Engineer: The target is fumarase D from Edwardsiella, and its site is a mostly helical surface with both nonpolar and polar side chains.

The target sequence is MKDALLFNEACQLIGLAVIRLHQHGLEVNSGNILAHLQAHASMAEHELRQKQIAETAIDILGDL

The starting minibinder, 88 residues long, is MSLKDLSKKEQIDVYKKLRTAIKEERADIAADIFLLFADDYDENNPYANPAFIAAVYVGASLFPNSPVAKEIIEALLEEINESIEELQ

The predicted pose of the binder on its target:
């Protein structure tokens, strides 16, 4: 498991994804959450920390 | 809306509702609180506020068997209690 700060930041991104899916009336499932996280990672490509957080979120989501 | 637009009593009530939602494992209620105070959410300003706490909780709630997620949730409850104390 990655360090606790990174895990916390990853949970934040996953939580945002869930909330945005819910807000837009989309089904909340791992596929839709993953798609949201991948889009976020693409937008953060030039910010290393934000990309690391998104990649961590994707990794821990795979454990579901 | 922003939490600072509310009276101190109303701000305390928001934190108490969020605390109850977390203790009762109601991520749906936490998500609603996030949406009401979404304007306060700023990933570049990590001050504890209801929107920030709600986002972290909703994510951590997906991992009920993770000791790290459990520690995060306990820390969120402590942050809520501290915010309530400061407002009183």
């Amino acid at each position: 498991m990655k360090d606790a700060l990174l895990f916390n930041e990853a949970c934040q991104l996953i939580g945002l994804a869930v909330i945005r899916l819910h807000q837009h009336g989309l089904e909340v499932n791992s596929g839709n959450i993953l798609a949201h996280l991948q889009a976020h990672a693409s937008m953060a490509e030039h910010e290393l920390r934000q990309k690391q957080i998104a990649e961590t979120a994707i990794d821990i989501l795979g454990d579901l | 809306m922003s939490l600072k637009d509310l009276s101190k009593k109303e701000q305390i009530d928001v934190y108490k509702k969020l605390r109850t939602a977390i203790k009762e494992e109601r991520a749906d209620i936490a998500a609603d609180i996030f949406l009401l105070f979404a304007d306060d959410y700023d990933e570049n300003n990590p001050y504890a506020n209801p929107a920030f706490i709600a986002a972290v909780y909703v994510g951590a709630s997906l991992f009920p068997n993770s000791p790290v997620a459990k520690e995060i949730i306990e820390a969120l409850l402590e942050e809520i209690n501290e915010s309530i104390e400061e407002l009183q």

Analyst: All structures and binding outcomes here are computed predictions, not assay measurements.

Engineer: How does valine in place of Gly59, in the binder's third helix, compare with the start?

Analyst: That glycine lightly touches target Cys11, Ile14 and Gly15. The candidate probably underperforms by a wide margin, so the start remains our template, the best design so far. The binder adopts another pose, with valine grazing target Val18, Ile33 and Leu64. There may be no room for a side chain in the original arrangement.

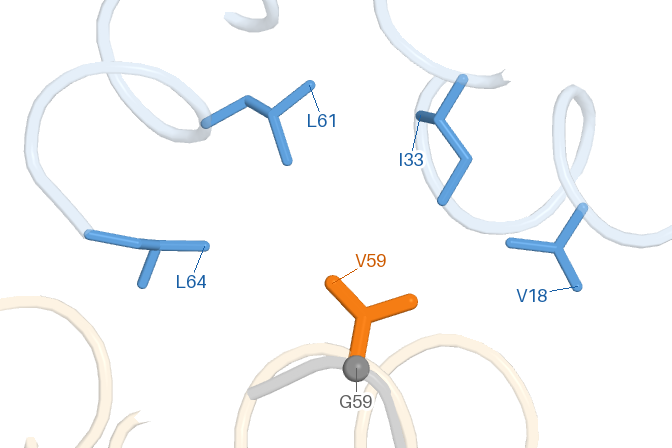
Valine (orange) in place of Gly59 (gray), with target Val18, Ile33, Leu61 and Leu64 (blue) and the old binder laid onto the new pose. Dashes in these pictures mark polar contacts in a single prediction; the text counts only contacts that most of the models share.

Engineer: Would tyrosine in place of neighboring Val58 tighten or loosen the grip?

Analyst: Val58 rests against target Gly15, Val18 and Ile19. Tyrosine is predicted to loosen the grip greatly. No reliable pose emerges; perhaps the ring is too large for a spot that suits a compact nonpolar group.

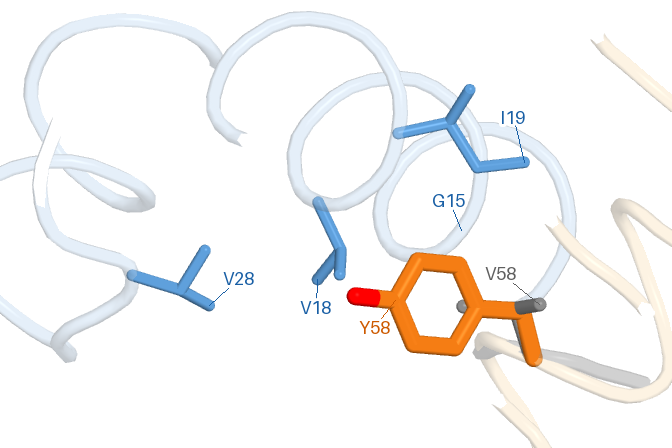
Tyrosine in place of Val58, overlaid on the earlier pose, with target Gly15, Val18, Ile19 and Val28.

Engineer: How does serine in place of Phe52 change binding?

Analyst: This third-helix phenylalanine lies against target Gln12. Serine boosts predicted binding and enters the template. It only brushes Gln12, but the backbone of binder Asp42 now hydrogen-bonds to that residue, while binder Glu43 and Pro46 meet target Gln50 and Leu5, respectively. Binder Tyr41 loses its hydrogen bond to Gln12, and binder Ala60 its packing against target Cys11. Removing the ring may let the loop settle around the polar glutamine.

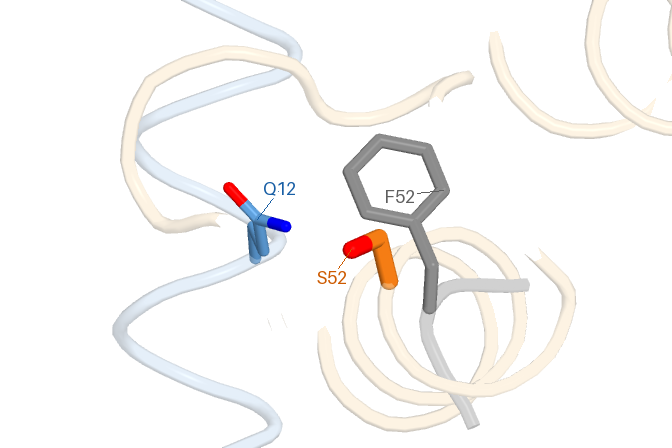
Serine in place of Phe52, with target Gln12.

Engineer: What happens with glycine in place of Ala55 and tryptophan in place of Phe63?

Analyst: Ala55, in the third helix, contacts target Gln12, and Phe63, in the following loop, nestles against target Ile14, Ile60 and Leu64. Predicted binding gets weaker. Tryptophan keeps those partners, while glycine only skims target Cys11, Gln12 and Gly15. A more flexible helix or the bulkier ring could be responsible.

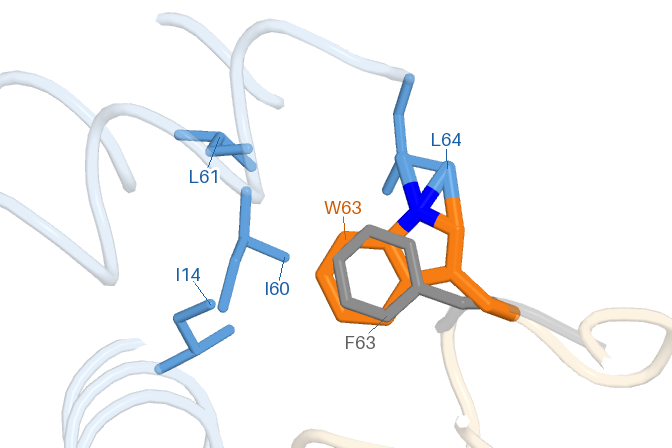
Tryptophan in place of Phe63, with target Ile14, Ile60, Leu61 and Leu64.

Engineer: Evaluate tyrosine in place of Glu43 together with arginine in place of Leu62.

Analyst: Loop residue Glu43 touches target Gln50, near the like charge of target Glu47. Leu62, in the third helix, grazes target Ile14, Val18, Ile33 and Leu64. This candidate probably falls far short of the template. Tyrosine hydrogen-bonds to Gln50 and other contacts appear, but binder Asp42 loses its backbone bond to target Gln12. Arginine brings a charge to leucine's nonpolar surroundings, which may outweigh the gains, though neither mutation appears alone.

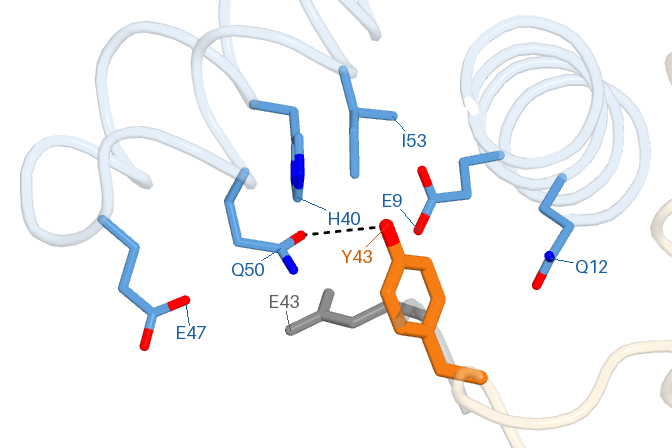
Tyrosine in place of Glu43, with target residues including Glu47 and Gln50.

Engineer: Would alanine in place of Gly59 tighten or loosen the hold?

Analyst: Glycine still sits just against target Cys11, Ile14 and Gly15. Alanine is expected to loosen it sharply. The binder cannot be placed with confidence, suggesting that even a methyl group obstructs the close approach of the helices.

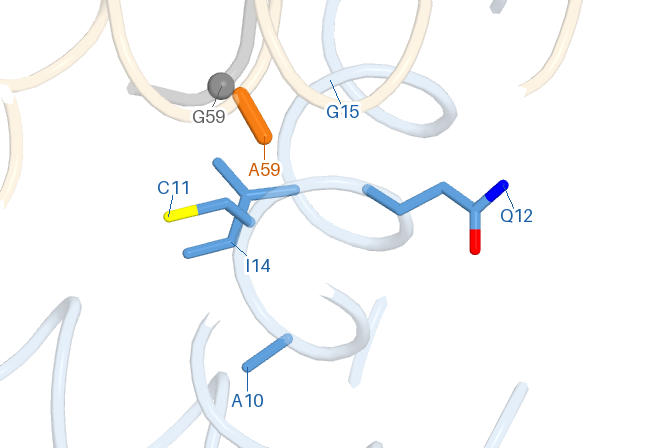
Alanine in place of Gly59, overlaid on the earlier pose, with target residues including Cys11, Ile14 and Gly15.

Engineer: Explain how threonine in place of Ile72 and isoleucine in place of Ala75 change binding.

Analyst: Both are in the fourth helix, where Ile72 contacts target Phe7 and Asn8, and Ala75 has no consistent partner. The pair boosts modelled binding and is carried forward. Threonine hydrogen-bonds to Asn8, the new isoleucine brushes it, and binder Pro46 no longer packs there. Binder Ala69 now meets Phe7. A hydroxyl plausibly suits the asparagine's amide, but either mutation could contribute.

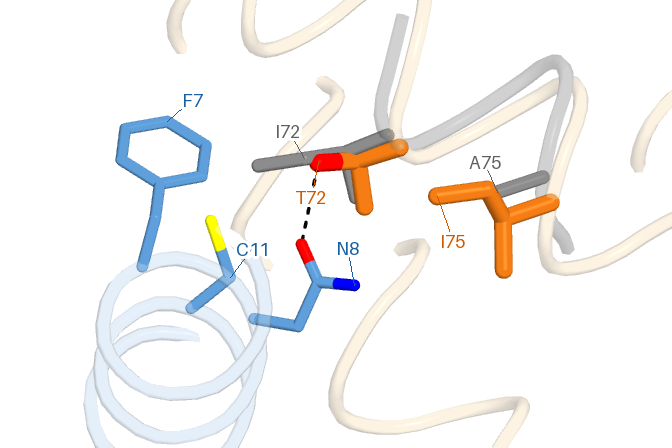
Threonine in place of Ile72 and isoleucine in place of Ala75, with target Phe7, Asn8 and Cys11.

Engineer: What if we go with methionine in place of Ala38 and serine in place of Gly59?

Analyst: Ala38, in the second helix, just reaches target Arg20, and Gly59 faces target Cys11, Ile14 and Gly15. Computed binding gets much weaker, with no dependable pose. Crowding by serine would fit the other Gly59 mutations, although methionine may also hurt.

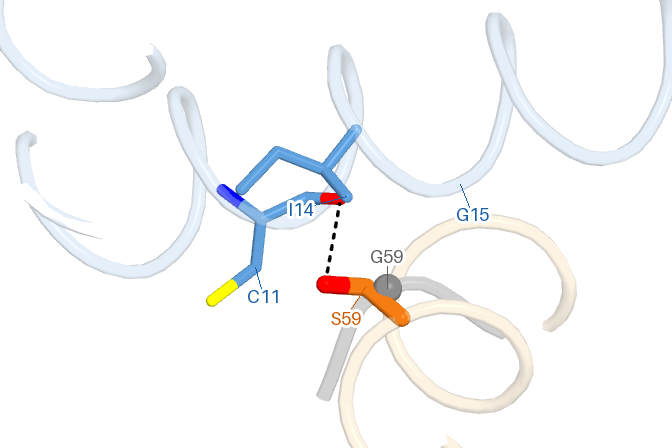
Serine in place of Gly59, with target Cys11, Ile14 and Gly15.

Engineer: How do tryptophan in place of Tyr41 and valine in place of Ser52 compare with the template?

Analyst: There, loop residue Tyr41 leans on target Gln12 and Leu16, and Ser52 hydrogen-bonds to Gln12. The candidate probably does far worse. Its placement is uncertain, so contacts cannot say why. Both mutations add bulk near Gln12, and both remove a hydroxyl.

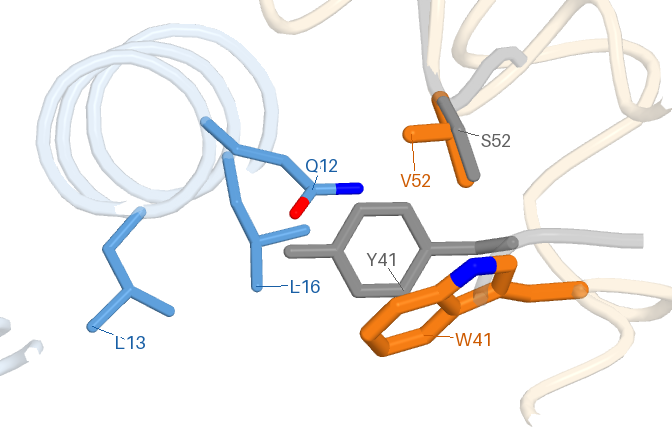
Tryptophan in place of Tyr41 and valine in place of Ser52, overlaid on the earlier pose, with target Gln12, Leu13 and Leu16.

Engineer: Would aspartate in place of Ala60 and glutamine in place of Val68 tighten or loosen the grip?

Analyst: Ala60, in the third helix, grazes target Cys11, while Val68, in the fourth, meets target Phe7. Together the mutations are predicted to tighten it, and both join the template. Aspartate packs more fully against Cys11, glutamine keeps the Phe7 contact, and binder Tyr47 gains packing against target Asn8. Longer polar side chains may reach the target while tolerating water, but their separate effects are unknown.

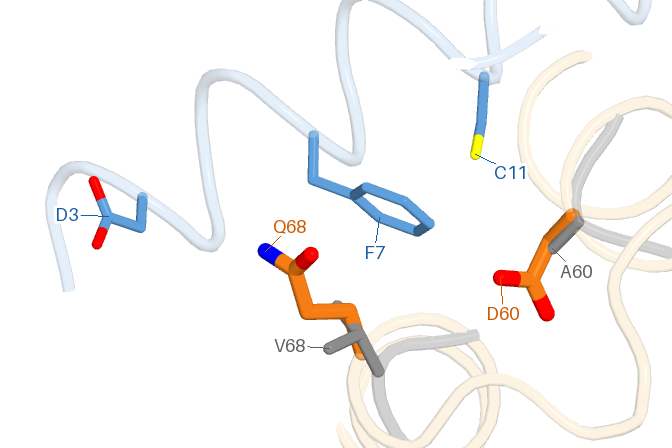
Aspartate in place of Ala60 and glutamine in place of Val68, with target Asp3, Phe7 and Cys11.

Engineer: Briefly, what does isoleucine in place of Phe34 do to binding?

Analyst: Phe34, in the second helix, spans target Leu16 and Ile19. Isoleucine severely erodes predicted binding. It holds only Ile19, and binder Ala31 and Val58 lose their packing against that residue. Despite some gains elsewhere, the shorter, branched side chain seems unable to cover this nonpolar patch as the ring does.

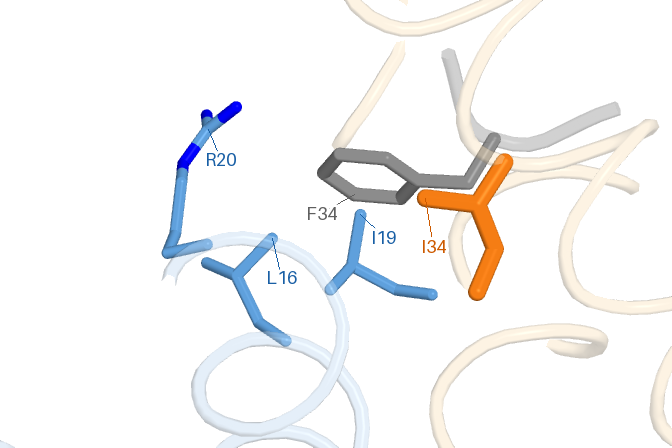
Isoleucine in place of Phe34, with target Leu16, Ile19 and Arg20.

Engineer: What happens with asparagine in place of Phe63 and phenylalanine in place of Thr72?

Analyst: Phe63 covers target Ile14, Ile60 and Leu64, and Thr72 hydrogen-bonds to target Asn8. Binding is expected to get far weaker. Asparagine retains only Leu64, while the new phenylalanine trades Asn8 for target Ala4 and Phe7. Each mutation plausibly mismatches its surroundings, one shedding nonpolar packing and the other a hydrogen bond.

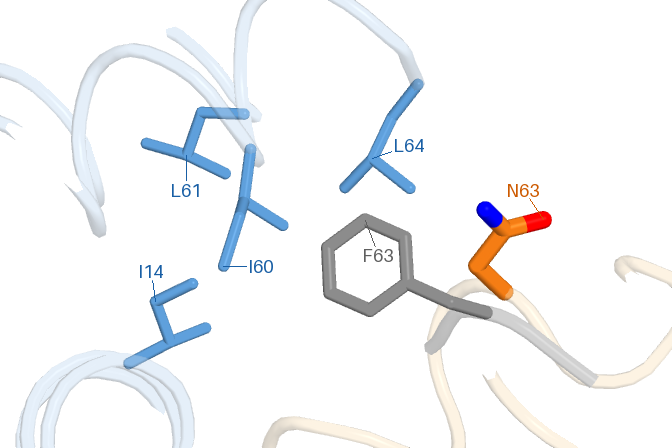
Asparagine in place of Phe63, with target Ile14, Ile60, Leu61 and Leu64.

Engineer: Evaluate phenylalanine in place of Asp60.

Analyst: Asp60 sits against target Cys11. The candidate probably underperforms the template badly. The ring keeps Cys11 and adds target Phe7, but binder Glu43 loses its packing and backbone hydrogen bond with target Gln50, and binder Ala31 its packing with target Ile19. The extra bulk may nudge the binder away from distant contacts.

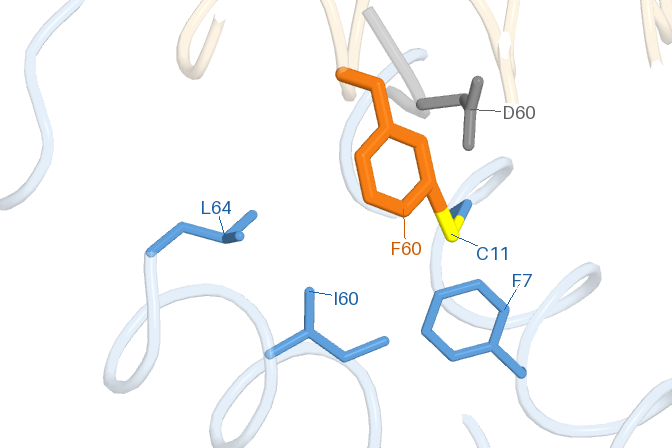
Phenylalanine in place of Asp60, with target Phe7, Cys11, Ile60 and Leu64.

Engineer: Is the grip tighter or looser with phenylalanine in place of Ser52 and isoleucine in place of Thr72?

Analyst: Both restore starting residues. In this template Ser52 brushes target Gln12, and Thr72 hydrogen-bonds to target Asn8. The modelled grip is much looser, and no trustworthy pose results. That fits a preference for small polar groups beside these target amides.

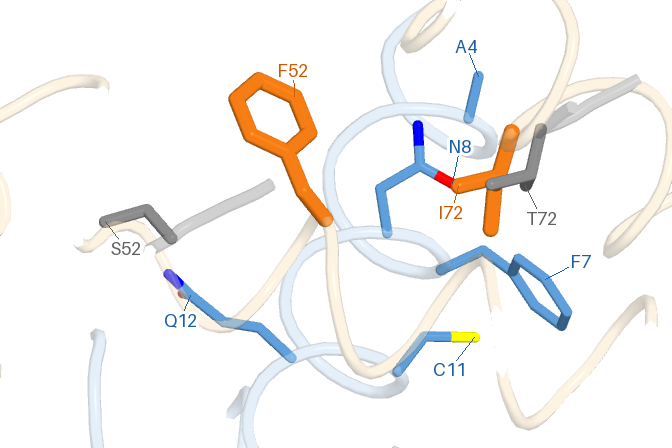
Phenylalanine in place of Ser52 and isoleucine in place of Thr72, overlaid on the earlier pose, with target residues including Phe7, Asn8 and Gln12.

Engineer: How does binding change with tryptophan in place of Phe63 and serine in place of Thr72?

Analyst: Phe63 contacts target Ile14, Ile60 and Leu64, while Thr72 both packs and hydrogen-bonds with target Asn8. The pair erodes predicted binding. Tryptophan keeps the same partners, and serine keeps the hydrogen bond but packs against target Phe7 instead. The contacts explain little. Both candidates with this tryptophan fall behind, though neither isolates it.

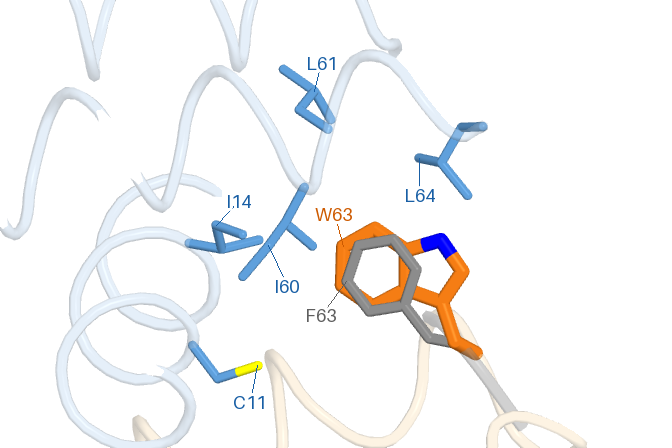
Tryptophan in place of Phe63, with target residues including Ile14, Ile60 and Leu64.

Engineer: What happens with threonine in place of Val56 and phenylalanine in place of Gly59?

Analyst: Val56, in the third helix, lies against target Asn8 and Gln12, and Gly59 skims target Cys11, Ile14 and Gly15. Predicted binding weakens greatly, leaving the pose unresolved. A ring is unlikely to fit where alanine apparently cannot; threonine's share is unknown.

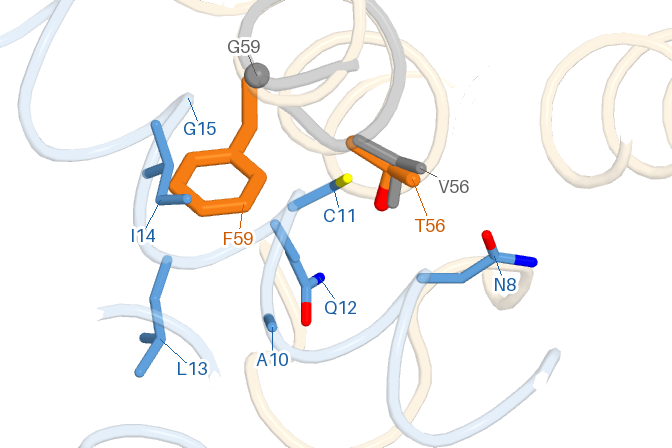
Threonine in place of Val56 and phenylalanine in place of Gly59, overlaid on the earlier pose, with target residues including Asn8, Cys11, Gln12 and Gly15.

Engineer: How do asparagine in place of Tyr47 and leucine in place of Phe63 fare against the template?

Analyst: Loop residue Tyr47 contacts target Leu5 and Asn8, hydrogen-bonding to the latter, and Phe63 covers target Ile14, Ile60 and Leu64. The candidate probably performs far worse. The binder sits differently, and neither new residue keeps a consistent contact. Losing both rings may remove anchors on either side of the site.

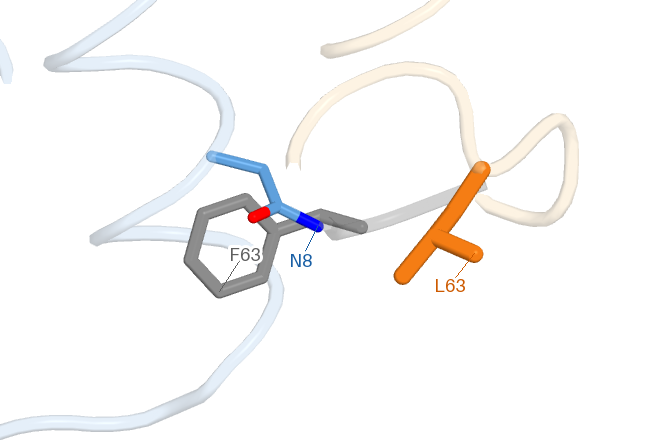
Leucine in place of Phe63, with target Asn8 and the old binder laid onto the new pose.

Engineer: Which design ranks highest overall?

Analyst: The one carrying Ser52, Asp60, Gln68, Thr72 and Ile75. It is predicted to bind far better than the start, with a confidently modelled interface.

Its sequence is MSLKDLSKKEQIDVYKKLRTAIKEERADIAADIFLLFADDYDENNPYANPASIAAVYVGDSLFPNSPQAKETIEILLEEINESIEELQ

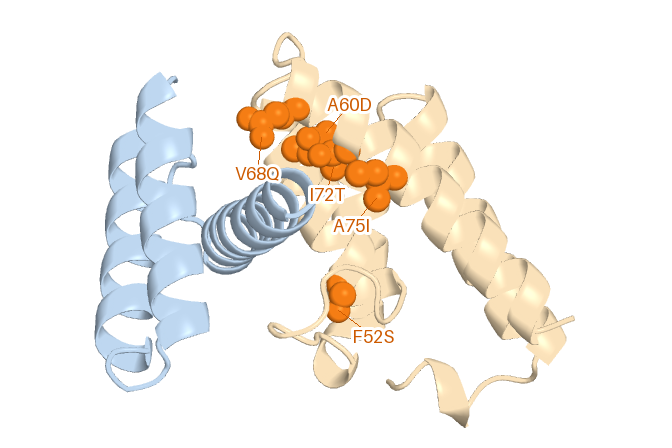
The whole final complex, with the target pale blue, the binder pale orange and side chains that differ from the start as orange spheres.

Engineer: What does this target want from a binder?

Analyst: The predictions favor well-fitted nonpolar side chains around binder Gly59: Phe34 against target Leu16 and Ile19, compact Val58 against target Gly15, Val18 and Ile19, and Phe63 against target Ile14, Ile60 and Leu64.

At the target's amides they favor polar partners: binder Ser52 beside target Gln12, binder Thr72 and Tyr47 at target Asn8, and a loop whose backbone hydrogen-bonds to target Gln12 and Gln50. Binder Asp60 and Gln68 are supported as a pair, as are Thr72 and Ile75.

On the binder, they disfavor replacing Gly59, putting rings at positions 52, 58 or 60, and shortening Phe34. Replacing Phe63 or putting a charge at position 62 also looks unfavorable, though that evidence comes only from paired mutations.